# Substitutions in a minibinder against an SLH domain-containing protein

The target is an SLH domain-containing protein from an unclassified Geomicrobium.

Target sequence: MTESPFADVPASNVYADVATVMKETGIMVGQQNNTIFNAGEGLTREQMASVLVRAFDLESLGGNPEVIDLNDSSDVHRENILILTEHGITQTEDQRFRPREVVNRGQMALFIDRILTNVHVE

Starting binder sequence: MITLEELVEEFREVFKKQLKLDDKPPNEKTSEEYEKLRRRRRELRKIAKENGIPFIVVFYKVIDELEGEIVIEKKNQ

Predicted complex (target, then binder):
């Protein structure tokens, strides 16, 4: 491996191979074998927003992003949705976050990819 | 020293507890618990760094396991 696929995982790191596999698969599809039978259950997008903000210690950048369905979320998650949006982590279709929808593995992979791209991860 | 698997388990428990706390009414007790969990989460990130374990690897495994666990818990309630 001449270069690491992630800026925060140098090629000499013992975990570089694991990070490479995660990037090359691109999506959490099928290797854990529990995706198809769990339809309609799991973490909601608003819960995931709070998990991401807390896990990576994201802070407001002082912006005021427009999220037209923010009131669909419970109060505890609203600020975290806005913070996540400021950092470019959310995919904003028509300025909707869809806070009550269950996060699927493809959406999870996109959130993680955007964290790696937009956030300095130590 | 902590292993990757142990670190993943410790983080998973912190996030699970935070998500359950999010469903409770805010009060002085919940505020204390949020702060305790925040300190633990930051301690675990420091431990990961000290052991040369990239946090993104830990987080990915935590979320993959956490999504499966939460689905099972909702069915049992």
């Amino acid at each position: 491996m001449t270069e690491s696929p992630f800026a925060d995982v140098p090629a000499s790191n013992v975990y570089a191979d694991v990070a490479t596999v995660m990037k090359e698969t691109g999506i959490m599809v099928g290797q854990q074998n529990n995706t198809i039978f769990n339809a309609g259950e799991g973490l909601t997008r608003e819960q995931m927003a709070s998990v991401l903000v807390r896990a990576f210690d994201l802070e407001s950048l002082g912006g005021n992003p427009e999220v037209i369905d923010l009131n669909d979320s419970s109060d505890v998650h609203r600020e975290n949705i806005l913070i996540l949006t400021e950092h470019g982590i959310t995919q904003t279709e028509d300025q909707r976050f869809r806070p009550r929808e269950v996060v699927n593995r493809g959406q999870m992979a996109l959130f993680i990819d955007r964290i790696l791209t937009n956030v300095h991860v130590e | 020293m902590i292993t990757l698997e142990e670190l993943v388990e410790e983080f998973r428990e912190v996030f699970k507890k935070q998500l359950k706390l999010d469903d409770k009414p805010p009060n002085e007790k919940t505020s204390e618990e949020y702060e305790k969990l925040r300190r633990r989460r930051r301690e675990l990130r420091k431990i990961a760094k000290e052991n040369g374990i990239p946090f993104i690897v830990v987080f990915y495994k935590v979320i993959d396991e956490l999504e499966g666990e939460i689905v099972i818990e909702k069915k049992n309630q």

Structures and binding effects in this document are inferred by computation, not observed in experiments.

## 1. Q18L, R41I, D64E and I70V

The template, here the starting design, takes four substitutions. In helix 1, Q18 grazes the target's R54. In helix 2, R41 packs on R54, hydrogen-bonds to its backbone and forms a salt bridge with the target's D57. In helix 3, D64 pairs with the target's R105, and I70 packs on G42 and L43.

Introducing Q18L, R41I, D64E and I70V into the binder is predicted to lower its affinity for the target sharply. The model settles on no reliable pose, so the new side chains cannot be assigned contacts, and nothing here shows which substitution is responsible. The template stays as it is.

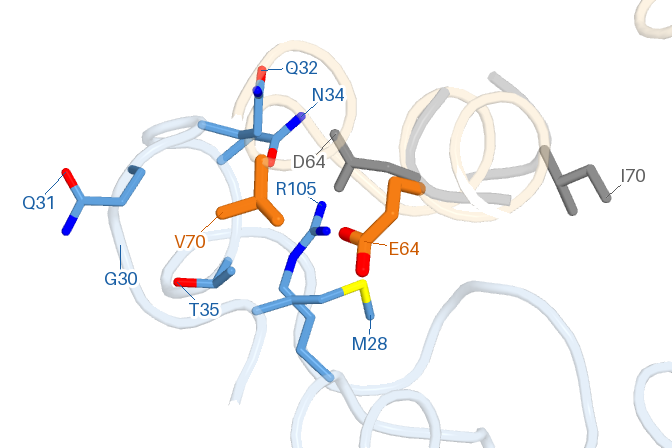
Close-up of D64E and I70V, with the variant laid onto the earlier design's pose: old side chains gray, new ones orange, and target residues, including N34, T35 and R105, blue. Each close-up shows one of several predicted models, with close polar atoms joined by dashes; the text follows the consensus of the predictions, so the two can differ.

## 2. L19N and K74T

L19, in helix 1, packs on the target's Q47 and V51. K74, near the end of helix 3, makes only marginal contact with the target's E41.

In silico, L19N with K74T should lower affinity for the target. The binder shifts in its modelled pose: N19 holds no lasting contact, and T74 merely brushes the target's N13. Elsewhere, R41 loses its salt bridge with D57 and sits near the like-charged R54. A likely reason is that asparagine, smaller and more polar than leucine, is a poor replacement where the old side chain packs. The template is unchanged.

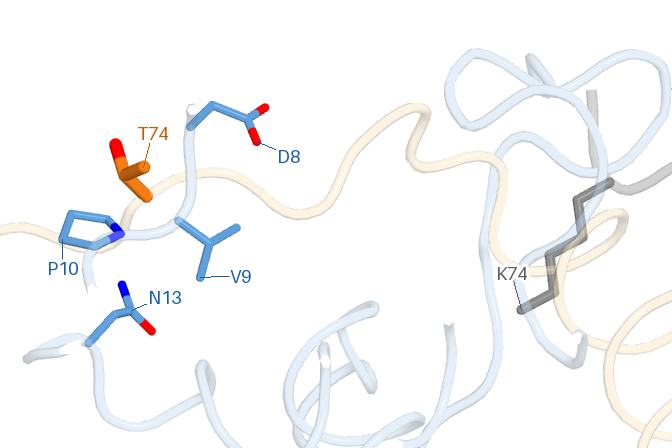
Close-up of K74T, with the old binder laid onto the new pose and target residues D8, V9, P10 and N13 drawn.

## 3. D22L, P54I, I56L and E67D

D22, in helix 1, forms a salt bridge with the target's R54 and packs on V76 and H77. P54, in the loop before helix 3, has no lasting contact. In helix 3, I56 packs on F56, I112 and L116, and E67 packs on L43 and M108.

The interaction between the target and the D22L, P54I, I56L, E67D variant is predicted to suffer. The pose shifts, although several new contacts form: I54 packs on V14, D17 and V18, L56 adds V18 and I115, and D67 bonds to the backbone of F37 and pairs with R105. L22 now packs on Q47, V51 and H77, while L19 loses Q47 and V51. The cost may lie in D22L, since leucine has no charge to offer R54, but the four changes are not separated. The template carries on unaltered.

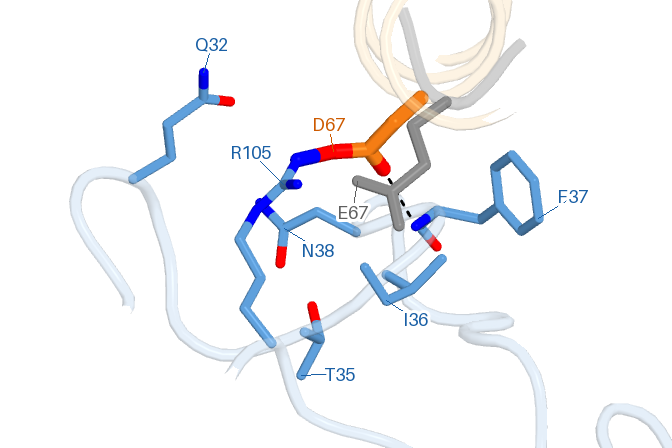
Close-up of E67D, with the old binder laid onto the new pose and target residues including I36, F37 and R105 drawn.

## 4. F55H and I63R

Both positions lie in helix 3. F55 packs on the target's A55 and F56, and I63 packs on M48 and M108.

Introducing F55H and I63R into the binder is predicted to lower its affinity for the target. H55 still packs on F56 and gains a hydrogen bond to the backbone of A55, but R63 has only a slight contact with M22, and the pose shifts. Probably the charged arginine suits the methionine-lined site less well than isoleucine does. The template is kept.

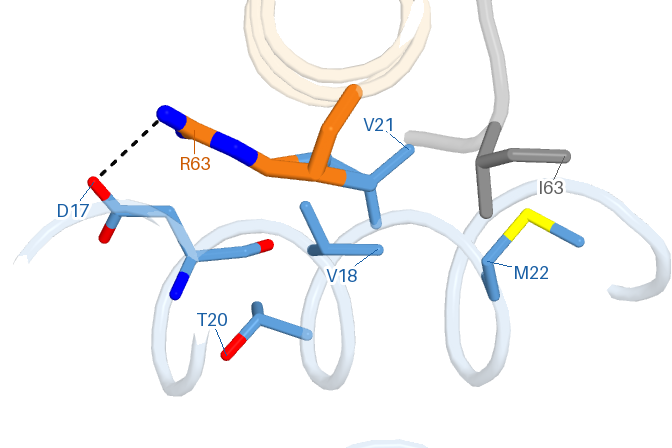
Close-up of I63R, with the old binder laid onto the new pose and target residues including D17, V18 and M22 drawn.

## 5. L19W and F59L

L19 again packs on the target's Q47 and V51. F59, in the middle of helix 3, packs on V51, L52, A55 and F56.

In silico, L19W with F59L should lower affinity for the target. W19 packs on L43 instead, and L59 keeps only A55 and F56. As the pose shifts, R41 and R45 both lose their salt bridges with D57, while R38 gains one. Leucine is smaller than phenylalanine and lacks its ring, which may explain the reduced packing at position 59. The template does not change.

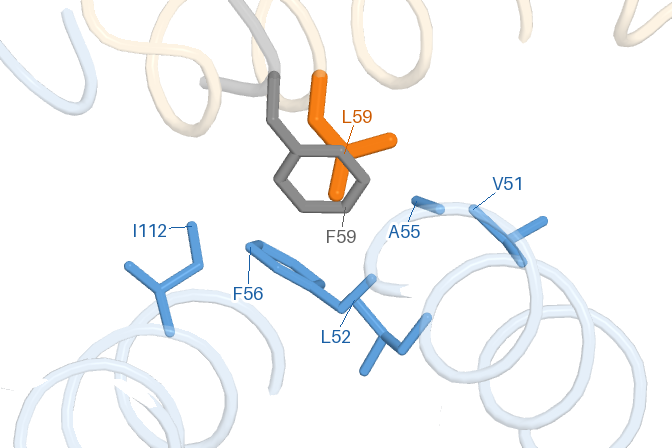
Close-up of F59L, with target residues V51, L52, A55, F56 and I112 drawn.

## 6. L19R and Y60F

L19 is the same helix 1 residue, in contact with the target's Q47 and V51. Y60, in helix 3, packs on M22, M28 and I112.

The interaction between the target and the L19R, Y60F variant is predicted to suffer badly. No dependable pose emerges, so neither new side chain can be placed against the target. Y60F removes only a hydroxyl group; L19R puts a charge where a hydrophobic side chain packs, which is the likelier source of trouble, though the pair is not separated. The template remains the starting design.

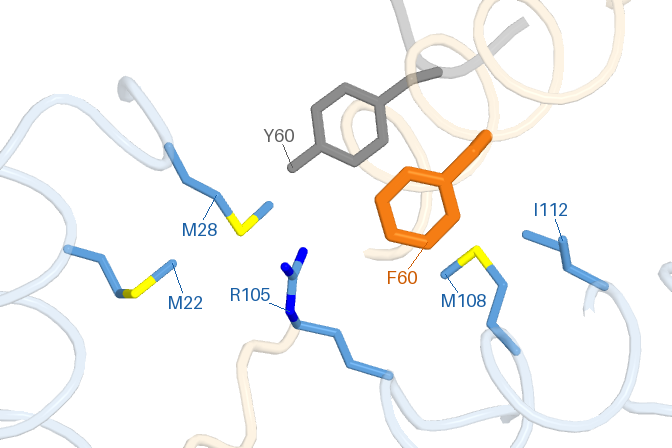
Close-up of Y60F, with target residues M22, M28, R105, M108 and I112 drawn.

## 7. F55I and K74Y

F55 packs on the target's A55 and F56, and K74 lies at the edge of E41.

Introducing F55I and K74Y into the binder is predicted to lower its affinity for the target. Y74 packs on E41 more fully than lysine did, but I55 is left with faint contacts to V121 and E122. The pose shifts, and F59 loses V51 and L52. Isoleucine has no aromatic ring and is smaller than phenylalanine, a plausible reason for the lost packing at position 55. The template is retained.

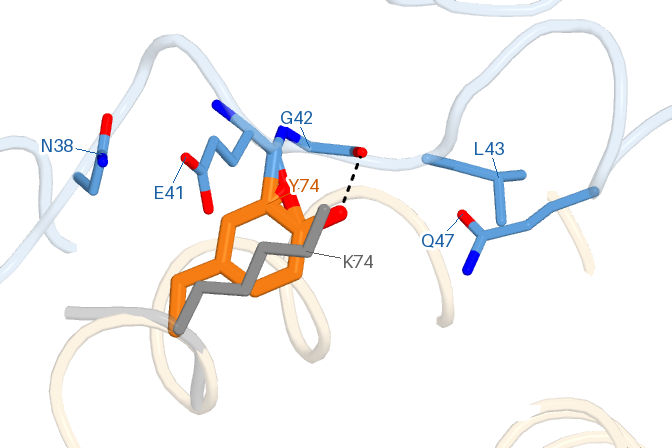
Close-up of K74Y, with the old binder laid onto the new pose and target residues including N38, E41 and L43 drawn.

## 8. G68I and V71A

Both substitutions fall late in helix 3. G68 has no lasting contact with the target, and V71 packs on the target's E41.

In silico, G68I with V71A should raise affinity for the target. I68 still makes no lasting contact, and A71 stays packed on E41. Elsewhere, I56 gains V18 and Y60 gains I27. The direct contacts at the two sites do not explain the gain; replacing a flexible glycine may steady the helix. This mutant becomes the template, carrying I68 and A71 forward.

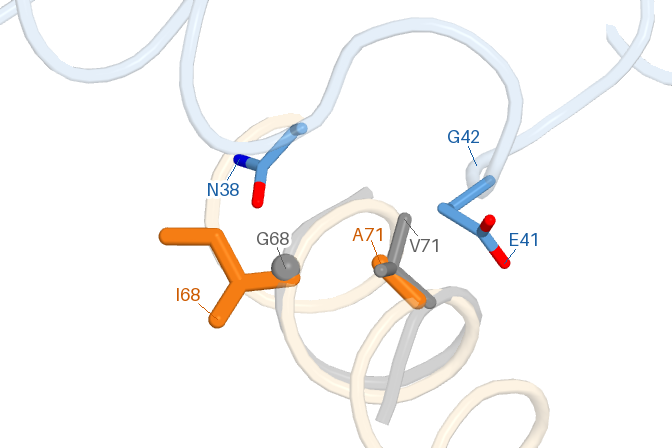
Close-up of V71A and G68I, with target residues N38, E41 and G42 drawn.

## 9. F11L, R38E, F55W and K61Y

F11, in helix 1, and R38, in helix 2, have no lasting contact with the target. In helix 3, F55 packs on the target's A55 and F56, and K61 packs on I27.

The interaction between the target and the F11L, R38E, F55W, K61Y variant is predicted to benefit. W55 keeps F56 and hydrogen-bonds to the backbone of A55. L11 and Y61 make no lasting contact, and E38 sits near the like-charged D57. Y34 gains a hydrogen bond to R54, while R45 loses its bond to the backbone of A55. Tryptophan stays aromatic and adds a polar group that phenylalanine lacks, which may help, but the gain belongs to the set of four. All four join the template.

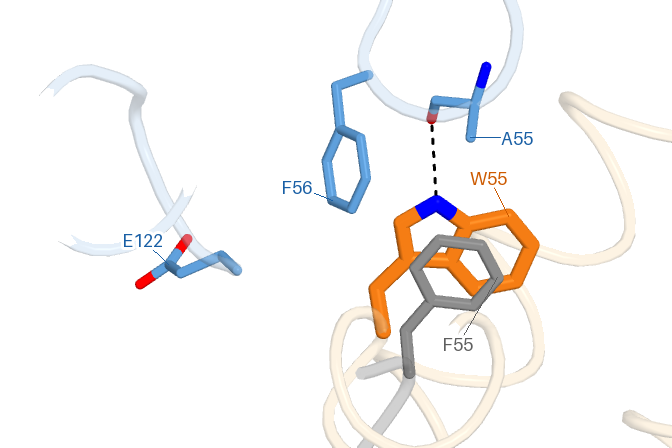
Close-up of F55W, with target residues A55, F56 and E122 drawn.

## 10. E67N

This mutant has a single substitution. E67, in helix 3, now packs on the target's F37 and L43.

Introducing E67N into the binder is predicted to raise its affinity for the target. N67 keeps both packing contacts and adds a hydrogen bond to the backbone of L43, while Y60 loses I112. Asparagine is neutral yet still polar, so it probably suits this mixed surface of side chains and exposed backbone better than a charged glutamate. N67 enters the template.

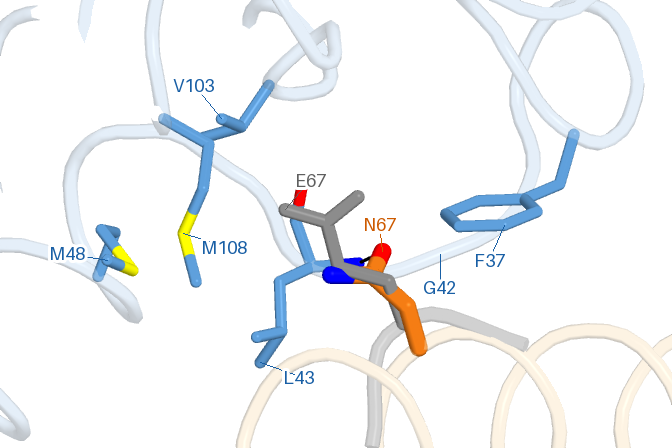
Close-up of E67N, with target residues including F37, G42 and L43 drawn.

## 11. D64E

D64, in helix 3, forms a salt bridge with the target's R105.

In silico, D64E should not noticeably alter affinity for the target. E64 makes the same salt bridge. The two side chains carry the same charge and differ slightly in length, which fits the small effect. The template keeps D64.

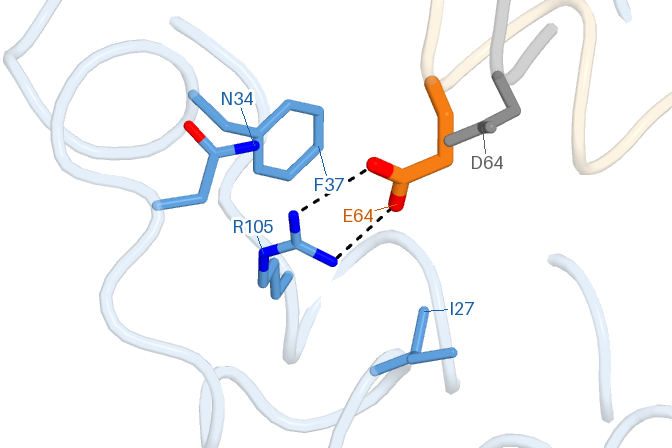
Close-up of D64E, with target residues I27, N34, F37 and R105 drawn.

## 12. F15Y and R41K

F15, in helix 1, packs on the target's V51 and A55. R41, in helix 2, packs on R54, hydrogen-bonds to its backbone and pairs with D57.

The interaction between the target and the F15Y, R41K variant is predicted to suffer. Y15 keeps its packing, adds R54 and bonds to the backbone of A55. K41 keeps its hydrogen bond and salt bridge but no longer packs on R54. Y34 loses its contacts with R54, and N67 its packing on L43. With gains and losses mixed, the contacts do not clearly explain the result. The template keeps F15 and R41.

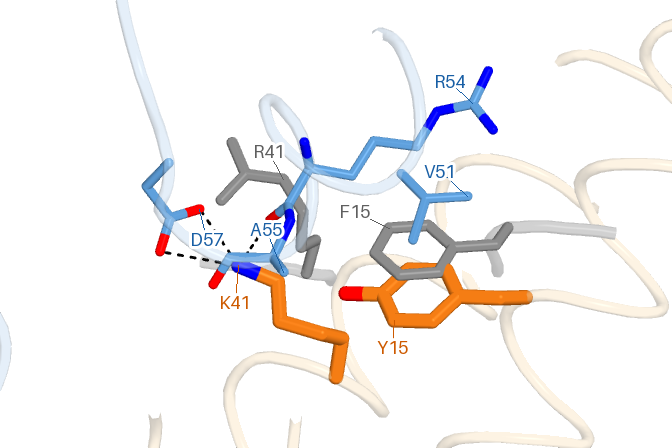
Close-up of F15Y and R41K, with target residues V51, R54, A55 and D57 drawn.

## 13. A71E

A71, late in helix 3, packs on the target's E41.

Introducing A71E into the binder is predicted to keep its affinity for the target about the same. E71 leaves E41 and packs on N38, as might be expected of two like charges. R45 regains its hydrogen bond to the backbone of A55 and Y60 regains I112, whereas N67 loses its packing on L43. The template keeps A71.

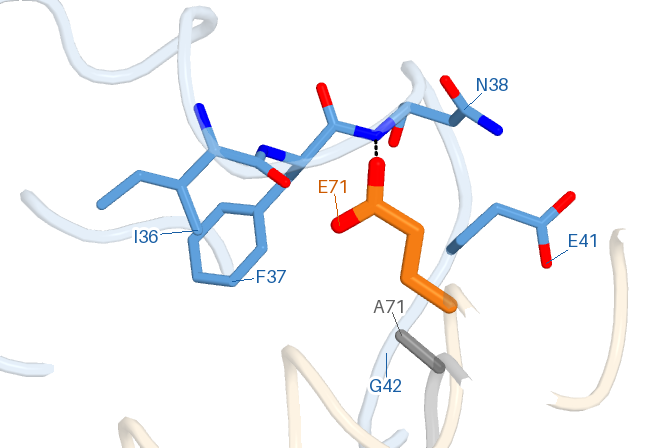
Close-up of A71E, with target residues including F37, N38 and E41 drawn.

## 14. Q18L, R41I, Y60G and I70V

Q18 now packs on the target's R54, and R41 holds R54 and D57 as before. Y60 packs on M22, and I70 on G42 and L43.

In silico, Q18L, R41I, Y60G and I70V together should leave affinity for the target about the same. L18 and V70 keep their predecessors' contacts. I41 gives up the salt bridge but packs on R54 and A55, and G60 touches nothing lastingly. L19 loses V51 and Y34 loses R54, while R45 gains a hydrogen bond to the backbone of F56. These gains and losses may offset one another. The template is unaltered.

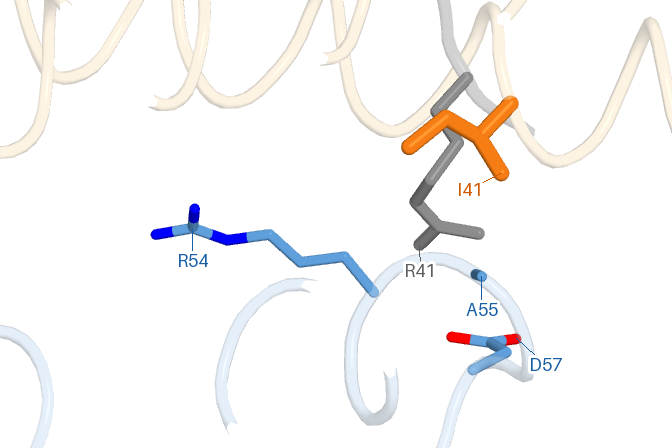
Close-up of R41I, with target residues R54, A55 and D57 drawn.

## 15. F59Y and L66P

F59, in helix 3, now packs on the target's M48, V51, L52, A55, F56 and I112. L66, further along the same helix, packs on L43.

The interaction between the target and the F59Y, L66P variant is predicted to suffer severely. The model gives no trustworthy pose. Proline tends to disrupt a helix when placed inside one, so L66P is a likely contributor, though F59Y is not tested apart from it. The template keeps F59 and L66.

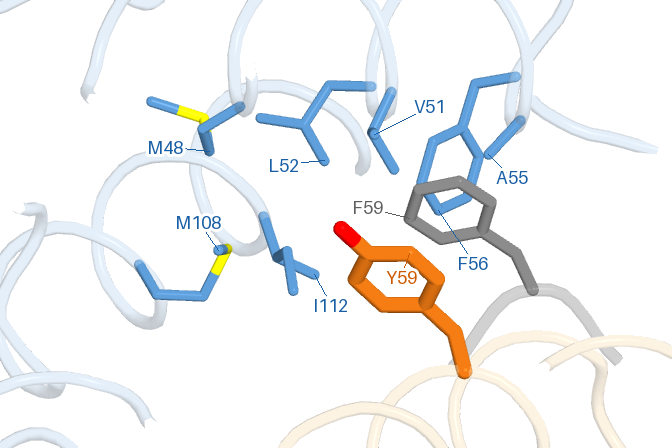
Close-up of F59Y, with target residues including V51, L52, F56 and I112 drawn.

## 16. F15R, D22M, V57A and F59Y

In helix 1, F15 packs on the target's V51 and A55, and D22 pairs with R54 and packs on V76 and H77. In helix 3, V57 packs on V18, and F59 spans M48 to F56 and reaches I112.

Introducing F15R, D22M, V57A and F59Y into the binder is predicted to lower its affinity for the target drastically. Again no firm pose results, so the new contacts are unknown. Methionine cannot supply the charge that D22 offers R54, one probable cost among four unseparated changes. The template stands.

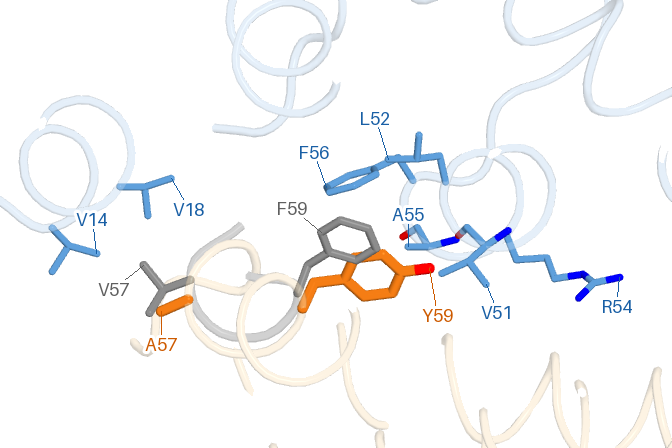
Close-up of F59Y and V57A, with the variant laid onto the earlier design's pose and target residues including V18, V51 and F56 drawn.

## The final design

The best design is the template set by E67N. Relative to the starting design it carries F11L, R38E, F55W, K61Y, E67N, G68I and V71A, and its predicted affinity is far higher.

Final binder sequence: MITLEELVEELREVFKKQLKLDDKPPNEKTSEEYEKLERRRRELRKIAKENGIPWIVVFYYVIDELNIEIAIEKKNQ

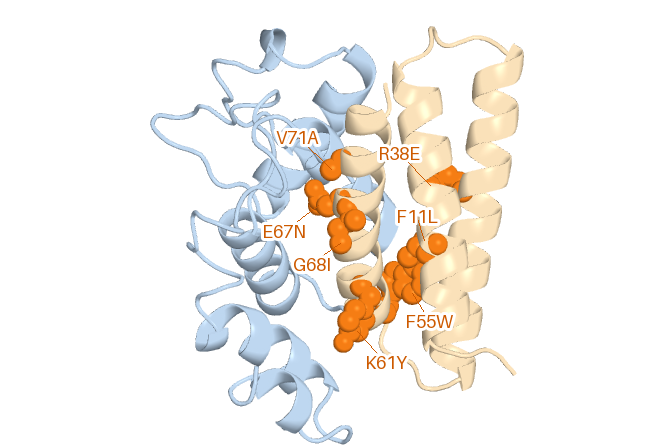
The whole final complex, with the target pale blue, the binder pale orange and the side chains that differ from the start shown as orange spheres.

## What this target wants from a binder

The predictions favor a hydrophobic core from helices 1 and 3, set against the target's M48, V51, A55, F56 and I112. Position 59 favors phenylalanine: leucine and tyrosine appear only in weaker mutants, always beside other changes. Position 19 favors leucine, since asparagine, tryptophan and arginine all coincide with losses, and position 15 favors phenylalanine with similar doubt. Position 63 favors a hydrophobic side chain over arginine. At position 55 an aromatic residue looks best, and tryptophan belongs to an improved set, but histidine does not rescue its own pair.

Around this core, charge matters. An acid at position 22 matches the target's R54, and both uncharged replacements occur in weaker mutants. An acid at position 64 matches R105, where aspartate and glutamate serve about equally. R41 and R45 face D57; isoleucine at 41 is tolerated in one set on the later template, so that arginine is helpful in the model rather than clearly essential.

The clearest single lesson is position 67, where asparagine is predicted to outperform glutamate beside F37 and L43. Position 71 is permissive, accepting alanine or glutamate. The predictions advise against charge in the hydrophobic core, loss of the acid facing R54 and, more tentatively, proline within helix 3.